Nanobody variants against the bacterial protein RodZ

The target was a portion of RodZ, a cytoskeletal protein that helps bacteria maintain a rod shape. Its binding site combined a leucine-rich helical face with the edge of a nearby strand.

Target sequence: MRHRLRQSPRLSCLPVPLESVLLRLIANGLVMDFSGDCWVQVVDATGKSLVSGIQKSGSRLNLAGKAPFKLTLGAPASVQVQFQGKPVDLSRFVKSNRVARLTVAAQ

Starting nanobody (VHH): QLQLVESGGGLVQAGGSLRLSCTASGSVSVIGWFRQGPGKEREFVAVMNWEDGSAYYVDSVKGRFTISRDNAKNTLYLQMNSLKSEDTAVYYCAAAAIEEVIIKLYWGKGTRVTVSS

Numbering runs sequentially along each chain, not by an antibody scheme. At the start, binder V30, F34, R42, F44, V47, Y56 and L105 covered the helical face, formed by target L18, E19, V21, L22, L25 and I26. The binder's long CDR3 loop brought I98, V101 and I103 against the target strand from N62 to A64.

All structures were predicted, and all outcomes were computed from their interfaces rather than measured. Each design was made from, and compared with, the best so far, called the working design.

1. The first design combined V101W and L105N. Binder V101 had rested against target K48 and L50, with a backbone hydrogen bond to A64, while binder L105 met target E19 and L22. The pair ranked worse and was dropped. The binder could not be placed reliably, so its new contacts were unknown. Tryptophan may have crowded the strand, or asparagine may have been too polar beside the helix.

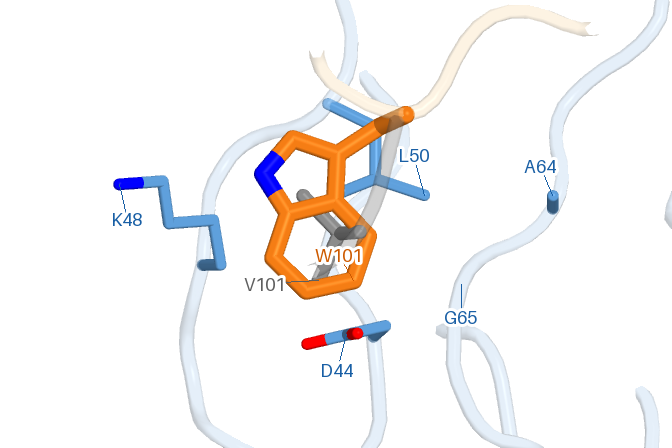
Binder V101W near target K48, L50 and A64, with the old side chain gray, the new one orange and target residues blue. These views use one predicted model apiece and draw its polar contacts as dashes; some don't hold up in repeat predictions, and the text doesn't count them.

2. Next came A94N and I103L. Binder A94 had only grazed target L22, whereas binder I103 lay among target L23, I26, N62, L63 and A64, its backbone hydrogen-bonded to that of N62. These replacements were predicted to destabilize the complex, and no dependable pose emerged. Moving the branch point at 103 may have spoiled the fit, though burying an amide at 94 could also have been costly.

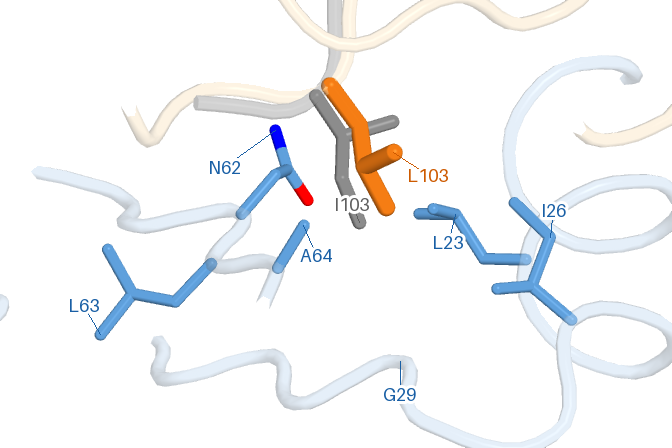
Binder I103L among target L23, I26, N62 and L63.

3. V30A and L105V shortened two hydrophobic side chains. Binder V30 had touched target L22, L25 and I26, and binder L105 target E19 and L22. This design ranked better and became the working design. A30 kept target L22 and L25, and V105 kept E19. Elsewhere, binder S29 reached target I26, binder V47 reached target L22, and binder W107 hydrogen-bonded to target E19. Less bulk probably let neighboring residues settle against the helix.

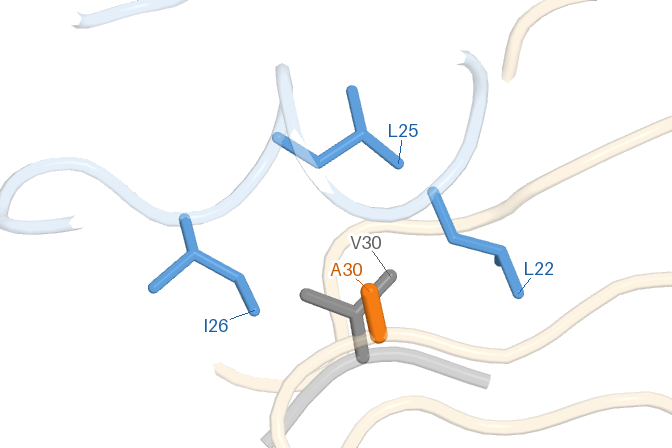
Binder V30A beside target L22, L25 and I26.

4. M48I, E100G and V101P were made together. Binder M48 had brushed target L25, E100 had formed a salt bridge with target K48, and V101 had met target K48, L50 and A64. The ranking hardly moved, so the working design stood. I48 stayed peripheral, G100 lost the salt bridge, and P101 kept target L50 and the backbone bond to A64. The contacts with target K48 therefore seemed dispensable, unless another change offset their loss.

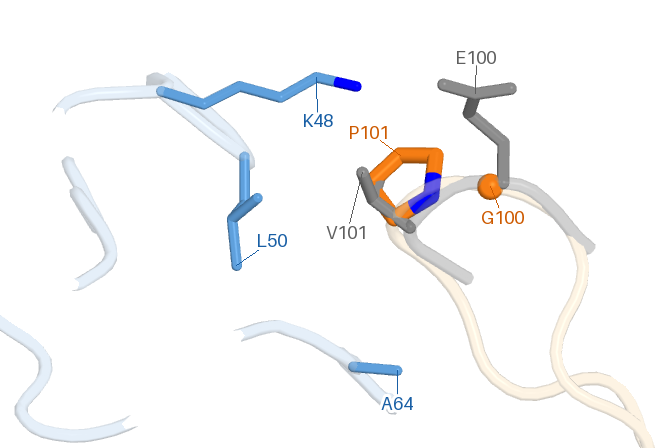
Binder V101P and E100G near target K48, L50 and A64.

5. I31M was paired with M48I, at binder positions that had made only glancing contact with target L22 and L25, respectively. Predicted stability was about unchanged, and neither was kept. Both new side chains remained marginal to the interface. Binder S29 lost target I26 and binder W107 lost its contacts with target E19, suggesting that these interactions contributed little.

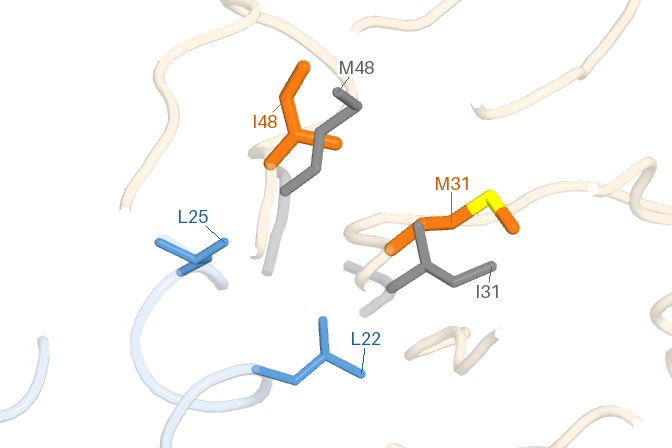
Binder I31M and M48I with target L22 and L25.

6. In I31L with A96Y, both original residues had skimmed target L22, and binder A96 also lay just within reach of target L23 and I26. The result ranked far worse and gave no trustworthy pose. A tyrosine ring probably needed more room than alanine had left beside the helix, although its effect was not separated from that of I31L.

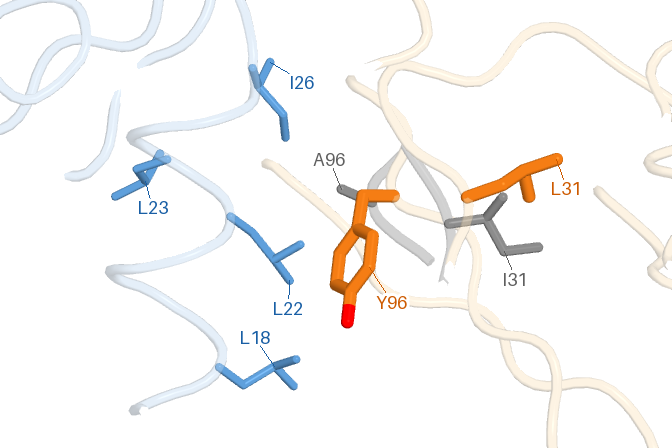
Binder A96Y and I31L near target L18, L22, L23 and I26.

7. A30L and I102P followed. Binder A30 had sat against target L22 and L25, while binder I102 lightly touched target N62 and L63. The combination was predicted to destabilize the complex greatly, leaving the binder's placement uncertain. Leucine may have crowded the helix, and proline may have distorted the loop where it paired with the target strand.

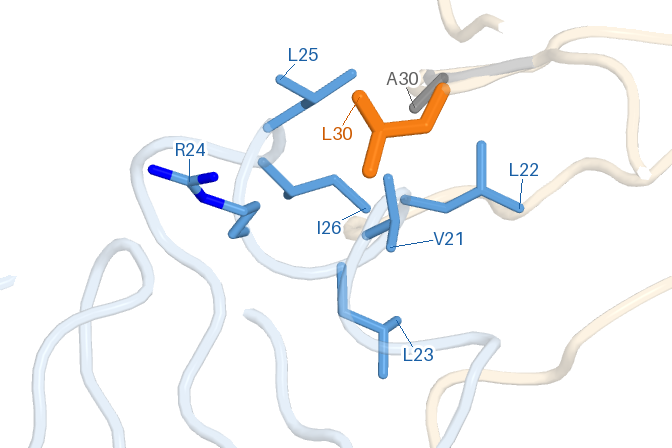
Binder A30L, laid onto the earlier design's pose, with target L22, L25 and I26.

8. E100G returned alongside V105I. Binder E100 had paired with the charge of target K48, and binder V105 had leaned on target E19. Predicted to stabilize the complex, both replacements entered the working design. I105 now reached target L23 as well, while G100 merely grazed target A64 and binder W107 lost its hydrogen bond to target E19. Added hydrophobic contact, perhaps helped by a more pliable loop, apparently outweighed the lost polar interactions.

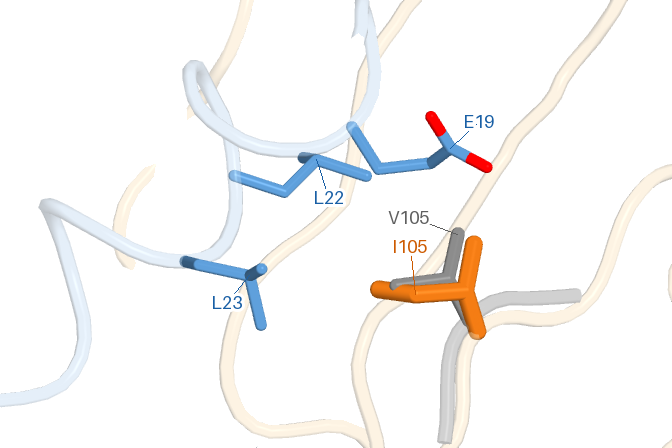
Binder V105I beside target E19, L22 and L23.

9. V101Q and I103H changed the two binder residues that hydrogen-bonded to the target strand's backbone. V101 had also covered target L50, and I103 had spanned the space from target L23 and I26 to L63. This design ranked far worse, with no reliable arrangement of the chains. Polar side chains probably shed water at a cost that these largely hydrophobic surfaces could not repay.

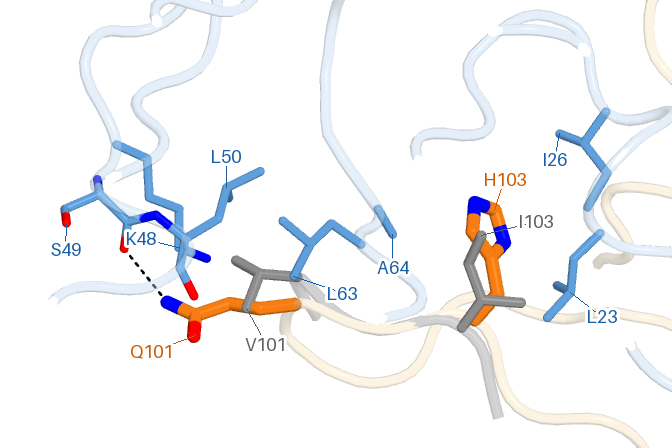
Binder I103H and V101Q among target L23, I26, L50, L63 and A64.

10. G32H, N49H and A95L were introduced at once. Binder G32 and A95 had scarcely contacted target L22, and binder N49 had hydrogen-bonded to the backbone of target L25. The set was predicted to destabilize the complex severely, and its contacts could not be assigned. All three replacements added bulk, so crowding was plausible, as was loss of the hydrogen bond.

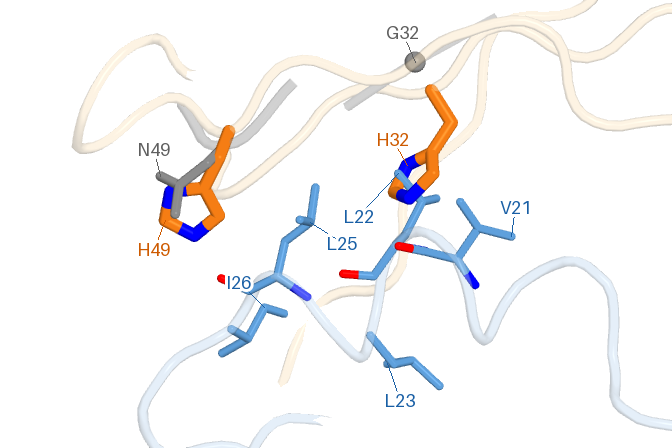
Binder G32H and N49H, laid onto the earlier design's pose, near target L22 and L25.

11. Another design joined Y56W, A94G and I102N. Binder Y56 had lain against target L25, while A94 had faint contact with target L22 and I102 with target N62 to A64. It ranked better, and all three replacements were carried forward. W56 retained target L25 and added M1, whereas G94 and N102 stayed marginal. The broader indole ring offered the clearest explanation, though no design tested it alone.

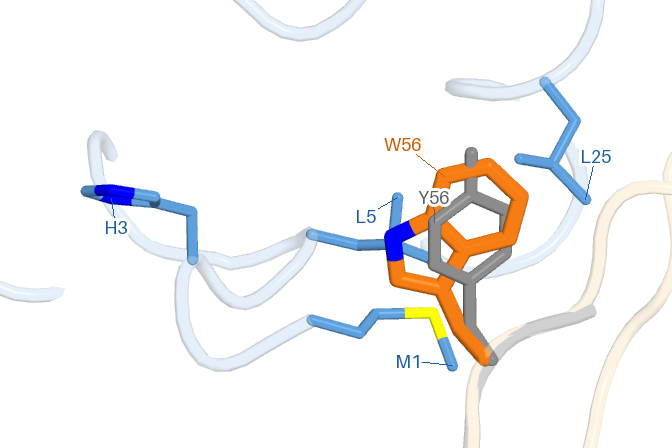
Binder Y56W near target M1, H3, L5 and L25, with the old binder laid onto the new pose.

12. V47Y and I103F introduced two aromatic rings. Binder V47 had covered target V21, L22 and L25, and binder I103 had bridged the target's helix and strand. The design ranked far worse. F103 added target G29 and V31, but Y47 held only target L25. Binder N49 lost its hydrogen bond, I105 traded target L23 for L22, and binder F34 gained target V21. The rings probably shifted the helix in its seat, so extra contacts did not mean a better fit.

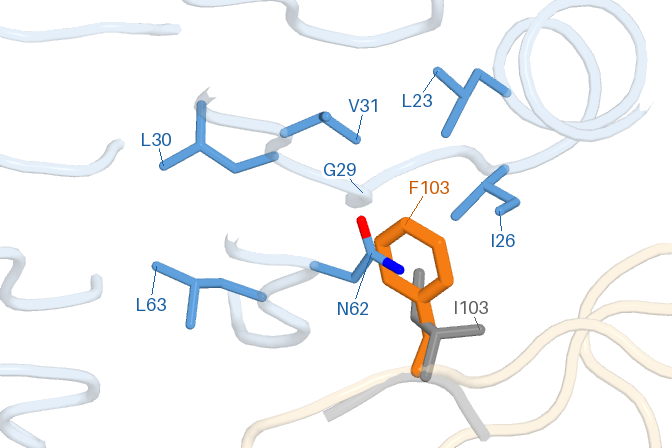
Binder I103F among target L23, I26, G29, V31 and L63.

13. G32N came with I98R. Binder G32 had been at the fringe of target L22, and binder I98 had rested on target A64. These changes were predicted to destabilize the complex strongly, and no credible pose resulted. Asparagine, like histidine earlier, may not have fitted where glycine sat. Alternatively, arginine's charge may have suited the small nonpolar contact poorly.

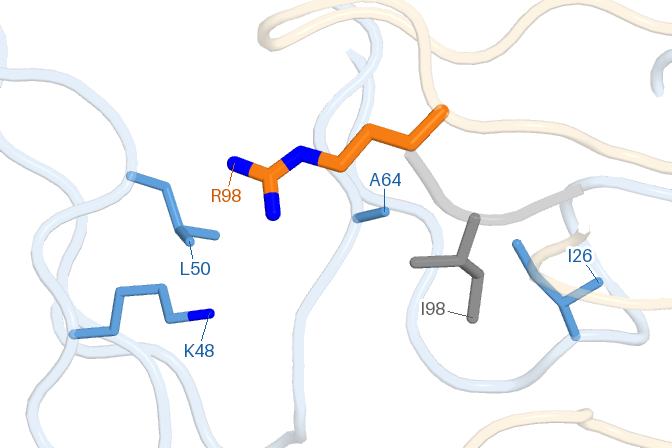
Binder I98R near target I26, K48, L50 and A64.

14. V47I and N49Q each added one carbon. Binder V47 had contacted target V21, L22 and L25, and binder N49 had bonded to the backbone of that same L25. The pair ranked worse. I47 and Q49 preserved those interactions, so the contacts did not explain the result. Subtle strain from the longer side chains was one possibility.

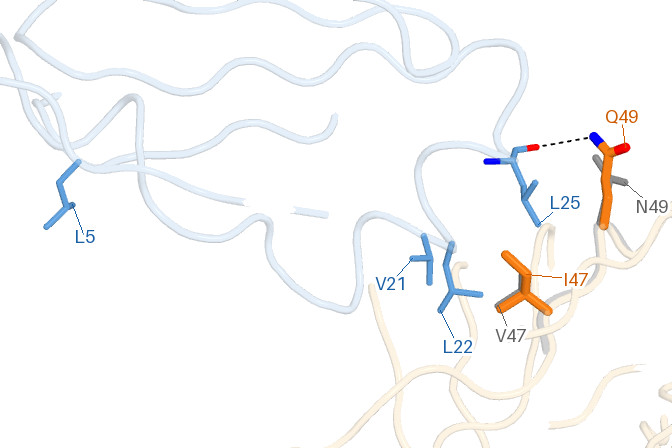
Binder V47I and N49Q with target V21, L22 and L25.

15. G100N, I103Y and I105T all lay in CDR3. Binder G100 had brushed target A64, I103 had lodged between the target's helix and strand, and I105 had met target E19 and L23. Together they ranked far worse. N100 made no lasting contact, Y103 added target G29, and T105 hydrogen-bonded to target E19 but lost L23. Binder A30 gained target I26, while binder V47 lost target L22. The new interactions seemingly could not compensate for disturbed hydrophobic packing.

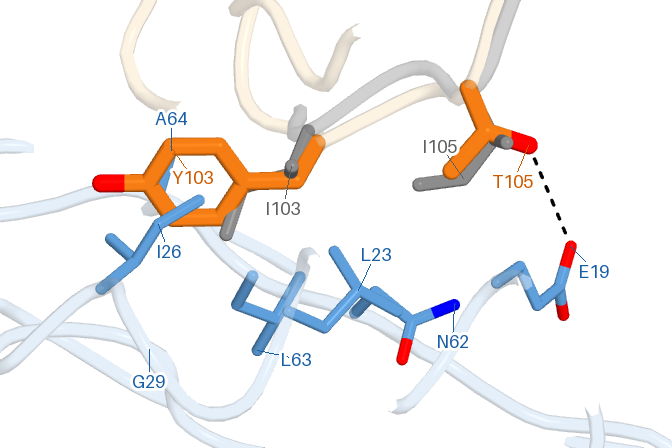
Binder I103Y and I105T among target E19, L23, I26, G29 and L63.

16. N49L was combined with W56Y. Binder N49 had hydrogen-bonded to the backbone of target L25, and binder W56 had covered target M1 and L25. This pair was predicted to destabilize the complex greatly. L49 touched target L25 without the bond, Y56 lost target M1, and binder A30 and V47 both lost target L22. Since earlier working designs had tolerated Y56, suspicion fell mainly on N49L, which removed a bond that may have positioned the helix.

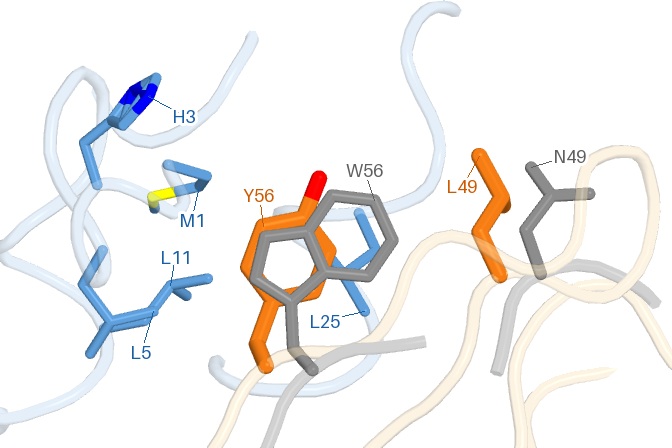
Binder W56Y and N49L near target M1, H3, L5 and L25.

Design 11 was the best overall, carrying V30A, Y56W, A94G, E100G, I102N and L105I relative to the start. It ranked far better than the starting nanobody, and its interface was predicted with moderate confidence.

Final sequence: QLQLVESGGGLVQAGGSLRLSCTASGSVSAIGWFRQGPGKEREFVAVMNWEDGSAWYVDSVKGRFTISRDNAKNTLYLQMNSLKSEDTAVYYCGAAAIEGVNIKIYWGKGTRVTVSS

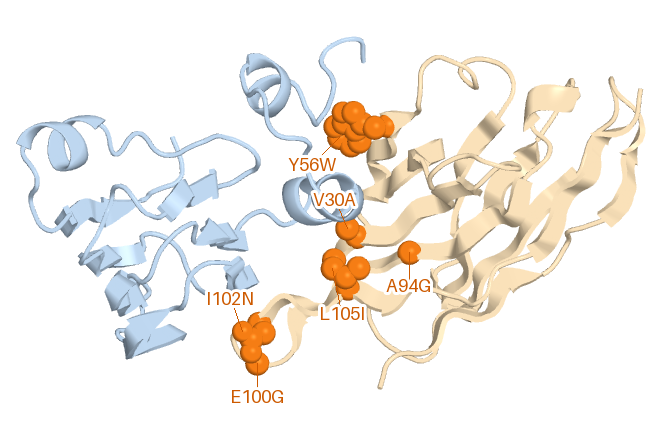
The whole final complex, with the target pale blue, the binder pale orange and side chains differing from the start as orange spheres.

Because replacements always came in groups, preferences at single positions remained inferences. Along the target strand, the predictions favored compact, branched hydrophobic residues: binder I98 on target A64, binder V101 on target L50, and binder I103 between helix and strand, with the latter two making backbone hydrogen bonds to target A64 and N62. Over the helix, they favored a nonpolar surface of binder F34, F44, V47 and W107, a small alanine at 30, and isoleucine at 105 reaching target L23. Binder N49 supplied a short amide for the backbone of target L25, and binder W56 a broad ring for target M1 and L25. Binder D59 formed a salt bridge with target R2, although binder K62 placed a like charge nearby.

The predictions disfavored designs with added bulk at binder positions 30, 32, 47 and 94 to 96, polar side chains at 98, 101 or 105, or any tested replacement of N49 or I103. Overall, they favored a close hydrophobic fit with hydrogen bonds to the target backbone over polar contacts with target K48 or E19.